The starting design was a 122-residue nanobody modelled against bacterial thioredoxin, a small redox protein.

Target sequence: MSQVASVGEGNFETEVVQASEVVVVDFWAEWCSPCKMLSPVLDKVASRYEGKLKVVKCNIDENNDIAAKYAIYSIPNLVFFRDGQVVNQAVGYMGEAQLAAKVDEVLES

Starting nanobody: QVQLQESGGGLVQAGDSLRLSCTTSGSISSLIAVGWFRQAPGEEREFGASIFHGGTTIYADSVKGRFTISRDNAKNTVYLQMNSLKAEDTAVYYCAAKPLDGVGPNGDDYYWGQGTQVTVSS

This is the structural model for those sequences.
Amino acid sequence: MSQVASVGEGNFETEVVQASEVVVVDFWAEWCSPCKMLSPVLDKVASRYEGKLKVVKCNIDENNDIAAKYAIYSIPNLVFFRDGQVVNQAVGYMGEAQLAAKVDEVLES
Amino acid sequence: QVQLQESGGGLVQAGDSLRLSCTTSGSISSLIAVGWFRQAPGEEREFGASIFHGGTTIYADSVKGRFTISRDNAKNTVYLQMNSLKAEDTAVYYCAAKPLDGVGPNGDDYYWGQGTQVTVSS
């Protein structure tokens, strides 16, 4: 089990939209092999950026309405939120160095 | 490698319906998603609809409620049912697919079909 918390219909508003920190949401599904490969990368990033970045995951099969709202037409899909607004997005698998660079870009903007 | 073949385009009147088909060279079950994108003359290609491996469907706001994406796994075919067509739906419609096991720097690229023209006259 990843240390990254799950969000869905019941808590997406409070955990993502109303969060005070920058949030990255990992949109994934159980059948998605590259999503599963990304999971340990996200665990490392969550630890590295503790206090600066909130990392959560959202299963698209369990949360069709949320996936539709944010137009998630491919996975893995990392969507960055600041003050309840989408500010950046990264689609596809990436390694820790690439992800950290993307996070730095978002945090500095 | 995935090869995609669109069919079903044509010239129709505003308000008409049309069904597009996309046949894949391999099993749909080996794909993360199959979707439809469209490109009007002078415009950038835009997302229309997608169906994921697990069955979840996603639609662009501009087509939601009028278009329905579906699939027949036995025939390796994805359909786009287009109802209540408007002149602004005129475009080349492309089928696109992303492999389930695409890993590596270029594994996230879509494979694209050749496109099928849809023309909606007023």
């Amino acid at each position: 089990m990843s240390q990254v918390a799950s969000v869905g219909e019941g808590n997406f508003e409070t955990e993502v939209v109303q969060a005070s920190e920058v949030v990255v949401v990992d949109f994934w599904a159980e059948w998605c092999s590259p999503c599963k490969m990304l999971s340990p990368v996200l665990d490392k990033v969550a630890s590295r950026y503790e206090g600066k970045l909130k990392v959560v995951k959202c299963n698209i099969d369990e949360n069709n309405d949320i996936a539709a709202k944010y137009a998630i037409y491919s996975i893995p899909n990392l969507v960055f939120f600041r003050d309840g607004q989408v500010v950046n997005q990264a689609v596809g698998y990436m390694g820790e160095a690439q992800l950290a660079a993307k996070v730095d870009e978002v945090l500095e903007s | 490698q995935v090869q995609l073949q669109e069919s079903g385009g044509g010239l129709v009147q505003a308000g008409d319906s049309l069904r597009l088909s996309c046949t894949t060279s391999g099993s749909i079950s080996s794909l993360i998603a199959v979707g439809w994108f469209r490109q009007a003359p002078g415009e950038e290609r835009e997302f229309g609809a997608s169906i994921f491996h697990g069955g979840t469907t996603i639609y662009a706001d501009s087509v939601k409620g009028r278009f329905t994406i579906s699939r027949d796994n036995a025939k390796n075919t994805v359909y786009l049912q287009m109802n209540s067509l408007k002149a602004e739906d005129t475009a080349v419609y492309y089928c696109a697919a992303k492999p389930l096991d695409g890993v590596g720097p270029n594994g996230d690229d879509y494979y694209w079909g050749q496109g099928t023209q849809v023309t909606v006259s007023s």

Numbering runs sequentially along each chain and follows no antibody scheme. All structures and binding effects here came from evaluating computer-built interfaces, and none was measured.

The nanobody sat mainly over target loops, gathered around Trp31 and Tyr73. Binder Ile32, His53 and Leu100 lay against target Trp31. Framework Phe37 and Phe47 met target Tyr73, whose backbone was hydrogen-bonded to binder Ser50 and Tyr110. Phe52 in CDR2 bridged the two patches, contacting target Trp31, Ile60 and Ile72 through Ile75. Nearby, binder Ile58 rested on target Ala67, Ala68, Ala71 and Ile72, while binder Thr56 hydrogen-bonded to target Asp61 and Asn64, and binder Lys98 to target Ser74.

The first design put isoleucine in place of Tyr110 in CDR3, and predicted affinity was essentially unchanged. The tyrosine's ring contact and hydrogen bond with target Tyr73 disappeared, as did the bond from binder Lys98 to target Ser74, suggesting that these contributed little on balance. The starting design remained the current lead.

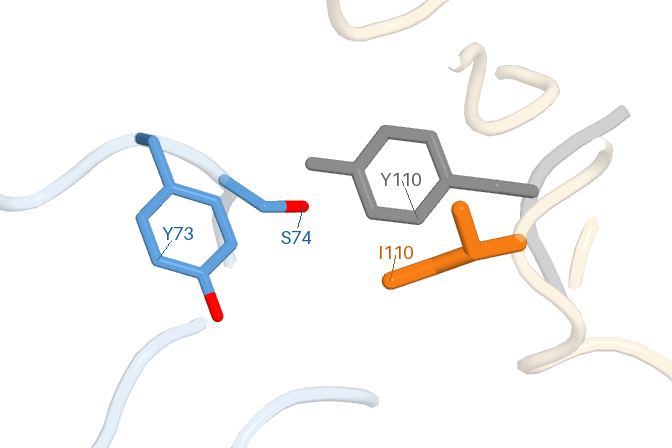
Isoleucine in place of Tyr110 beside target Tyr73 and Ser74, with the old side chain gray, the new one orange and target residues blue. Each close-up shows one of several predicted models, with close polar atoms joined by dashes; a bond that most other predictions lack is treated as absent in the text.

Phenylalanine in place of Ala33 in CDR1 increased predicted affinity. The alanine had only grazed target Tyr73, whereas the ring lay against Ser74, and binder Ile58 now reached Tyr73. Filling spare room with a nonpolar ring probably outweighed the loss of the hydrogen bonds from binder Lys98 and Tyr110. This design became the current lead.

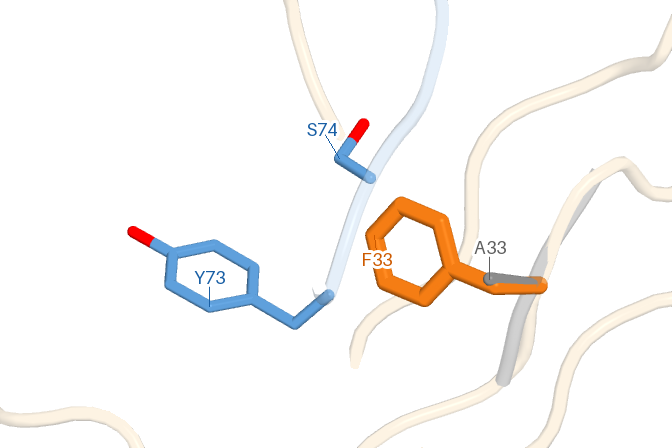
Phenylalanine in place of Ala33, with target Tyr73 and Ser74.

Tyrosine in place of Phe52, leucine in place of Val103 and valine in place of Asp108 were together strongly disfavored by the calculation. No reliable binding arrangement emerged. In the lead, Phe52 filled the central patch, Val103 in CDR3 contacted target Pro34, Met37 and Tyr93, and Asp108 skirted target Val91 through Tyr93. Any of the swaps could have been responsible.

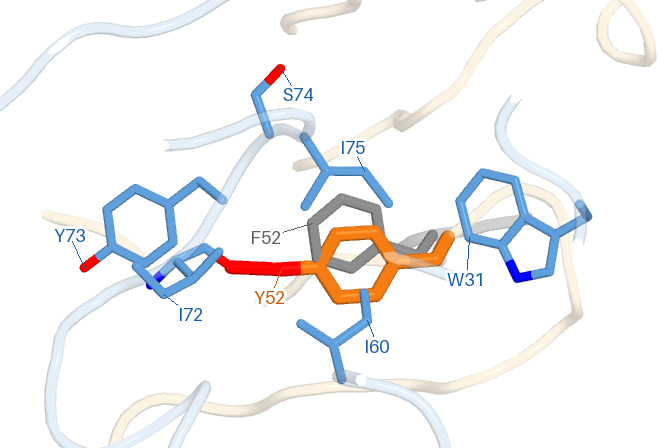
Tyrosine in place of Phe52, with target Trp31, Ile60, Ile72, Tyr73, Ser74 and Ile75.

With proline in place of Val103, predicted affinity decreased. The valine's contacts with target Pro34, Met37 and Tyr93 were lost, although binder Pro105 picked up Tyr93. Proline restricts the backbone and may have kept this part of CDR3 from settling onto the hydrophobic patch.

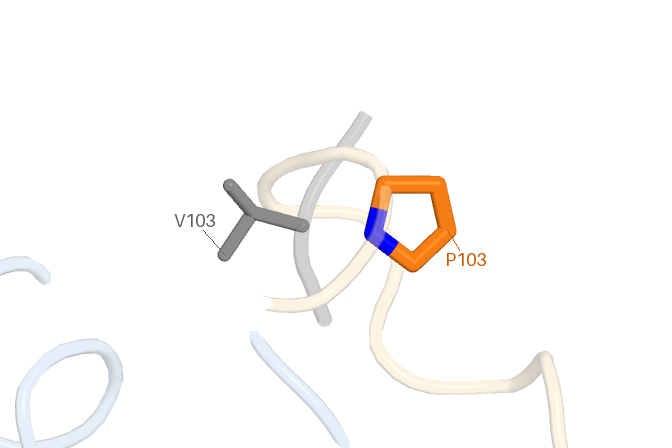
Proline in place of Val103, with the old binder overlaid on the new pose.

Tyrosine in place of Phe33 was predicted to destabilize the complex severely. The phenylalanine had rested on target Ser74, but the tyrosine design could not be placed with confidence. Only a hydroxyl separates the two, so the site may lack the room or the hydrogen-bonding partner that this group needs.

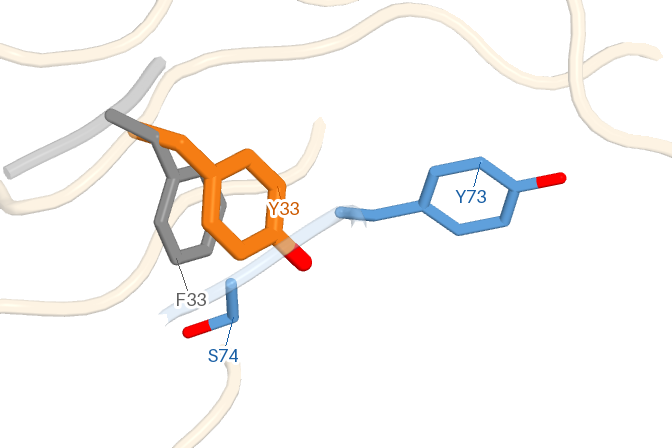
Tyrosine in place of Phe33, with target Tyr73 and Ser74.

Another design combined valine in place of Phe33, tryptophan in place of Ser50 and asparagine in place of Leu100, and was expected to hurt binding greatly. Its pose was also uncertain. The swaps removed the ring at target Ser74, added bulk beside Tyr73 and made a hydrophobic neighbor of Trp31 polar. Each was a plausible liability, but their effects could not be separated.

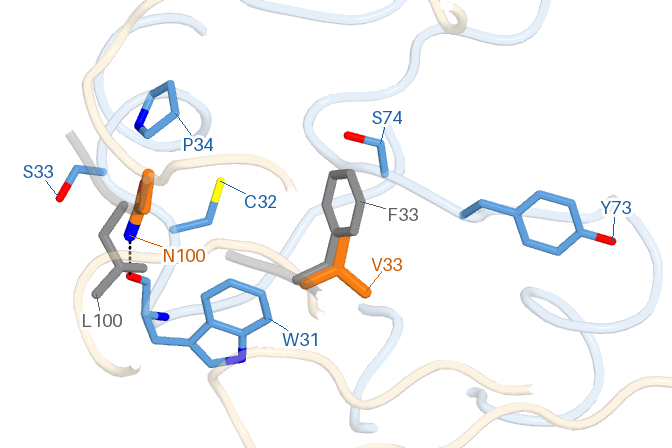
Asparagine in place of Leu100 and valine in place of Phe33, with target Trp31, Cys32, Ser33, Pro34, Tyr73 and Ser74.

The calculation favored methionine in place of Ile32 in CDR1. Isoleucine had contacted target Trp31 and Pro34; methionine kept Trp31 and reached Ile75 instead. Binder Lys98 also recovered its hydrogen bond to target Ser74. The longer, unbranched side chain probably fitted better between these nonpolar residues, and the design became the current lead, carrying both Met32 and Phe33.

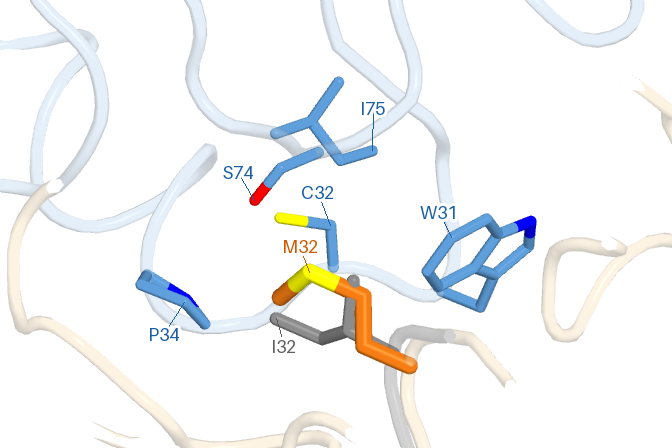
Methionine in place of Ile32, with target Trp31, Cys32, Pro34, Ser74 and Ile75.

Next door, phenylalanine in place of Leu31 lowered predicted affinity sharply. Neither residue made lasting contact with the target, so the contacts offered no explanation. An indirect effect on the shape of CDR1 was one possibility.

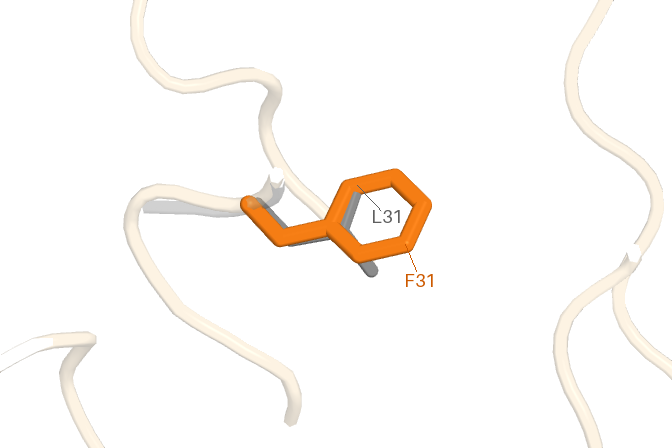
Phenylalanine in place of binder Leu31.

Tryptophan in place of Gly102 in CDR3 was heavily disfavored by the calculation. Glycine had brushed target Pro34, while tryptophan leaned on Gly92, and binder Ile58 lost its hold on target Ala71 and Tyr73. In this version of the loop, accommodating the large ring may have shifted the nanobody at the expense of CDR2.

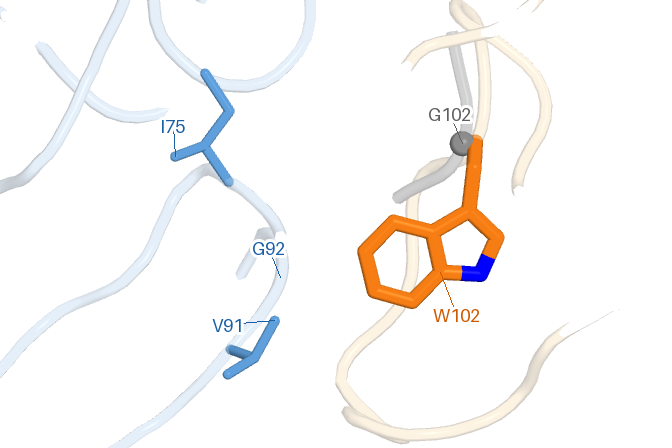
Tryptophan in place of Gly102, with target Ile75, Val91 and Gly92.

A large drop in predicted affinity followed glutamate in place of Lys98 in CDR3. Both side chains hydrogen-bonded to target Ser74, and binder Met32 even gained a contact with target Pro34. The contacts did not account for the drop, though the reversed charge may have suited its surroundings poorly.

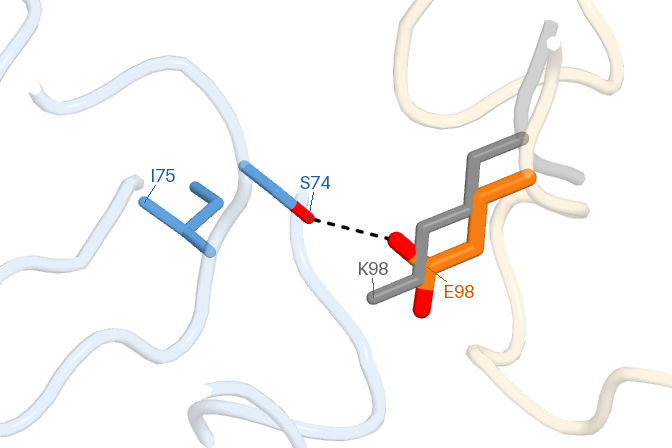
Glutamate in place of Lys98, with target Ser74 and Ile75.

Leucine in place of Met32, glutamate in place of Leu100 and leucine in place of Tyr110 were jointly predicted to destabilize the complex substantially. Leu32 contacted target Trp31, Cys32 and Pro34 but missed Ile75. Glu100 left Trp31 and only skimmed target Ser33 and Pro34, and Leu110 gave up the tyrosine's light touch on target Tyr73 and Ser74. Binder Thr56 and Ile58 also lost packing. Thinner hydrophobic coverage was a likely cause, though no single swap could be blamed.

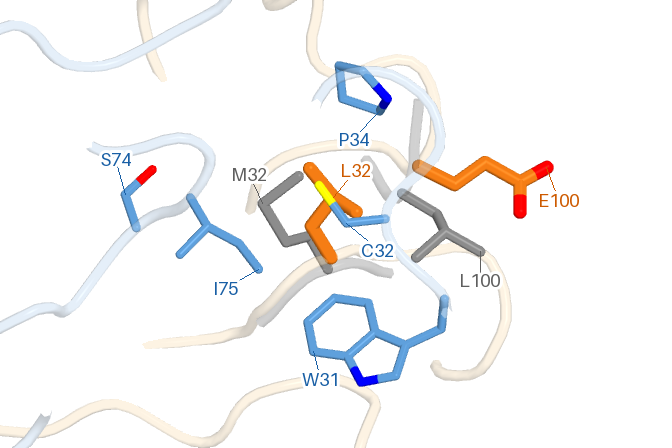
Leucine in place of Met32 and glutamate in place of Leu100, with target Trp31, Cys32, Pro34, Ser74 and Ile75.

Phenylalanine in place of Tyr110 was expected to hurt binding. The new ring sat more firmly against target Tyr73, but binder Ile58 lost its contact with that same residue. Closer packing on one side may have cost a more useful contact on the other.

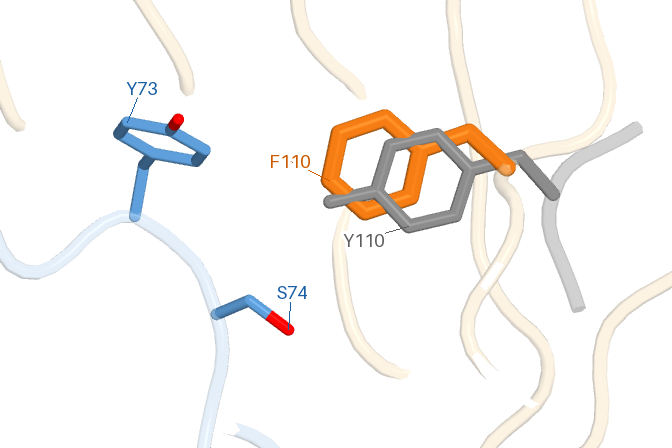
Phenylalanine in place of Tyr110, with target Tyr73 and Ser74.

Predicted affinity fell steeply with arginine in place of Gly54 in CDR2. Glycine had lain at the fringe of target Trp31 and Asp61, and arginine pressed against Trp31. Binder Met32 gained target Pro34 and binder Tyr110 gained Tyr73, but Ile58 again lost Tyr73. The added contacts did not compensate, perhaps because this turn needed glycine's small size or flexibility.

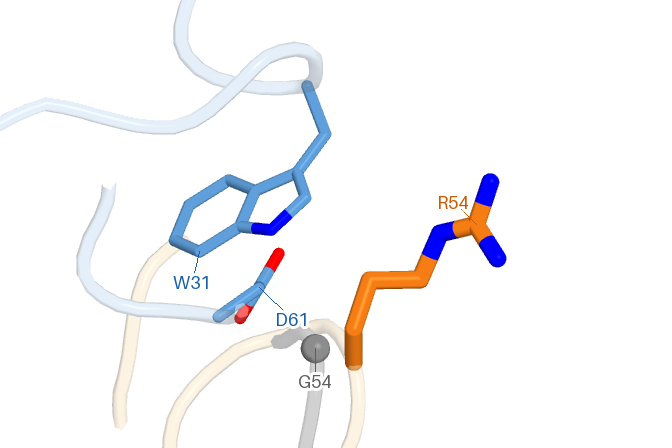
Arginine in place of Gly54, with target Trp31 and Asp61.

The calculation strongly disfavored a design with tyrosine in place of Phe52, tyrosine in place of Gly54 and proline in place of Gly104. It yielded no trustworthy pose. Besides adding a hydroxyl to the central ring, it replaced two flexible glycines, with Gly104 formerly lying near target Val91 and Gly92. Both designs containing Tyr52 fared badly, but neither isolated that swap.

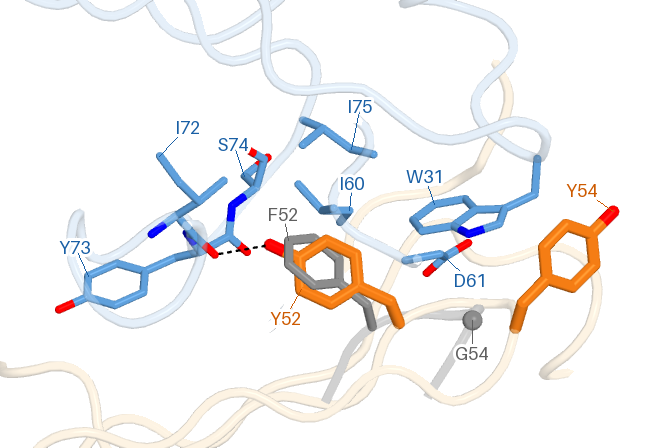
Tyrosines in place of Phe52 and Gly54, with target Trp31, Ile60, Asp61, Ile72, Tyr73, Ser74 and Ile75.

Alanine in place of Asn106 in CDR3 decreased predicted affinity. Asparagine had made only glancing contact with target Val91, and alanine made none that persisted. So small a change explained little, although the amide may have supported the loop's shape.

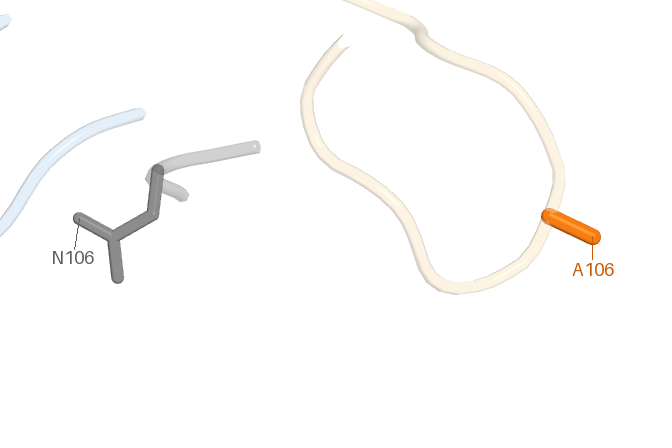
Alanine in place of Asn106, with the old binder overlaid on the new pose.

Tyrosine in place of His53 in CDR2 was about neutral in the calculation. Either ring lay against target Trp31, suggesting that both supplied a suitable flat surface. The current lead kept its histidine.

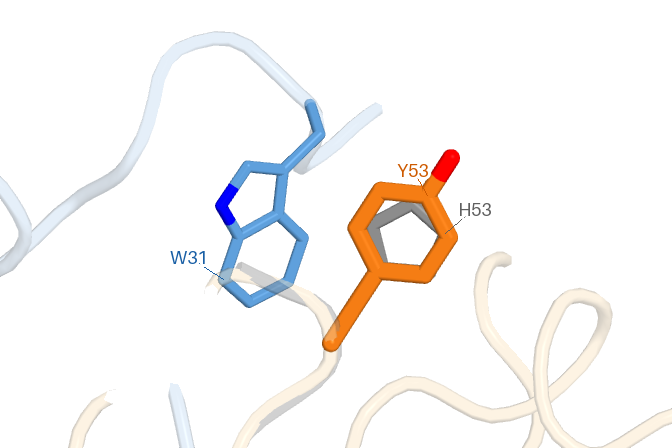
Tyrosine in place of His53, with target Trp31.

Glutamate in place of Pro99, tryptophan in place of Gly102 and proline in place of Tyr110, all in CDR3, were together predicted to stabilize the complex. Position 99 stayed clear of the target, Trp102 merely brushed target Pro34 as glycine had, and Pro110 lost the tyrosine's faint contacts. Elsewhere, binder Ser50 gained packing with target Tyr73, Thr56 with Ile60, and Val103 with Pro34. Binder Phe52 let go of target Ile72, and Thr56 of Asn64. Moving a proline from one end of the loop toward the other may have reshaped it and accommodated the tryptophan that had been disfavored alone. No individual swap could take the credit, and all three were carried forward.

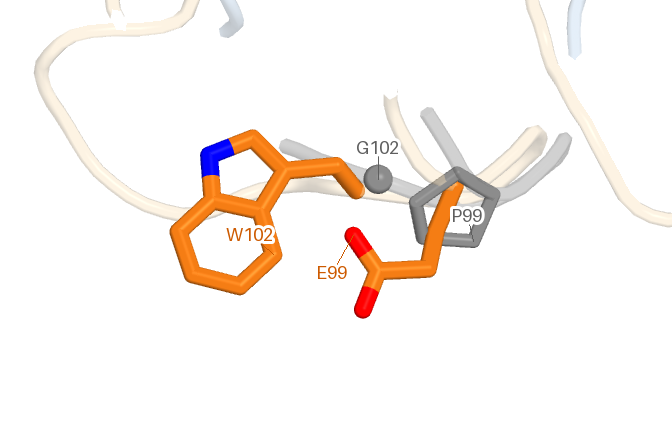
Tryptophan in place of Gly102 and glutamate in place of Pro99.

That design was the best overall, with a confidently modelled interface and much higher predicted affinity than the start. It carried Met32, Phe33, Glu99, Trp102 and Pro110.

Final nanobody: QVQLQESGGGLVQAGDSLRLSCTTSGSISSLMFVGWFRQAPGEEREFGASIFHGGTTIYADSVKGRFTISRDNAKNTVYLQMNSLKAEDTAVYYCAAKELDWVGPNGDDPYWGQGTQVTVSS

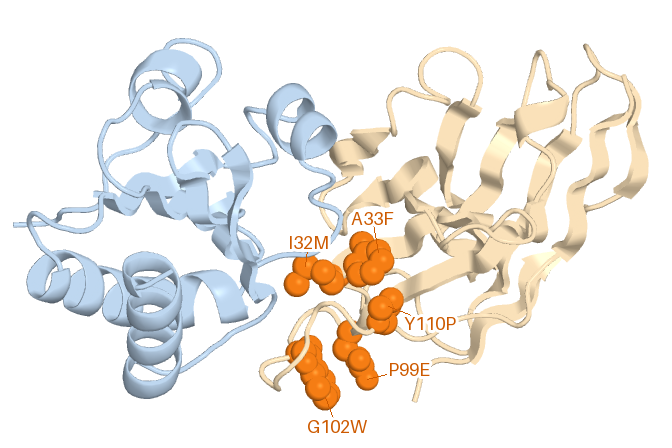
The whole final complex, with the target pale blue, the binder pale orange and side chains that differ from the start as orange spheres.

For this target, the predictions favor close, largely nonpolar packing around Trp31 and Tyr73 through Ile75. On the binder, that means Phe52 bridging the patches, flexible Met32 reaching target Ile75, and a ring without a hydroxyl at position 33. Leu100 and either histidine or tyrosine at 53 cover target Trp31, while Phe37, Phe47, Ser50 and Ile58 surround target Tyr73. Val103 suits the patch of target Pro34, Met37 and Tyr93. At the edges, binder Thr56 hydrogen-bonds to target Asp61, and binder Gly107 pairs backbone to backbone with target Val91.

The predictions argue against tyrosine at binder position 33, phenylalanine at 31 or 110, arginine at 54, glutamate at 98, proline at 103 and alanine at 106. They also caution against new contacts that come at the cost of Ile58's packing on target Tyr73, and favor tryptophan at 102 only in the company of Glu99 and Pro110.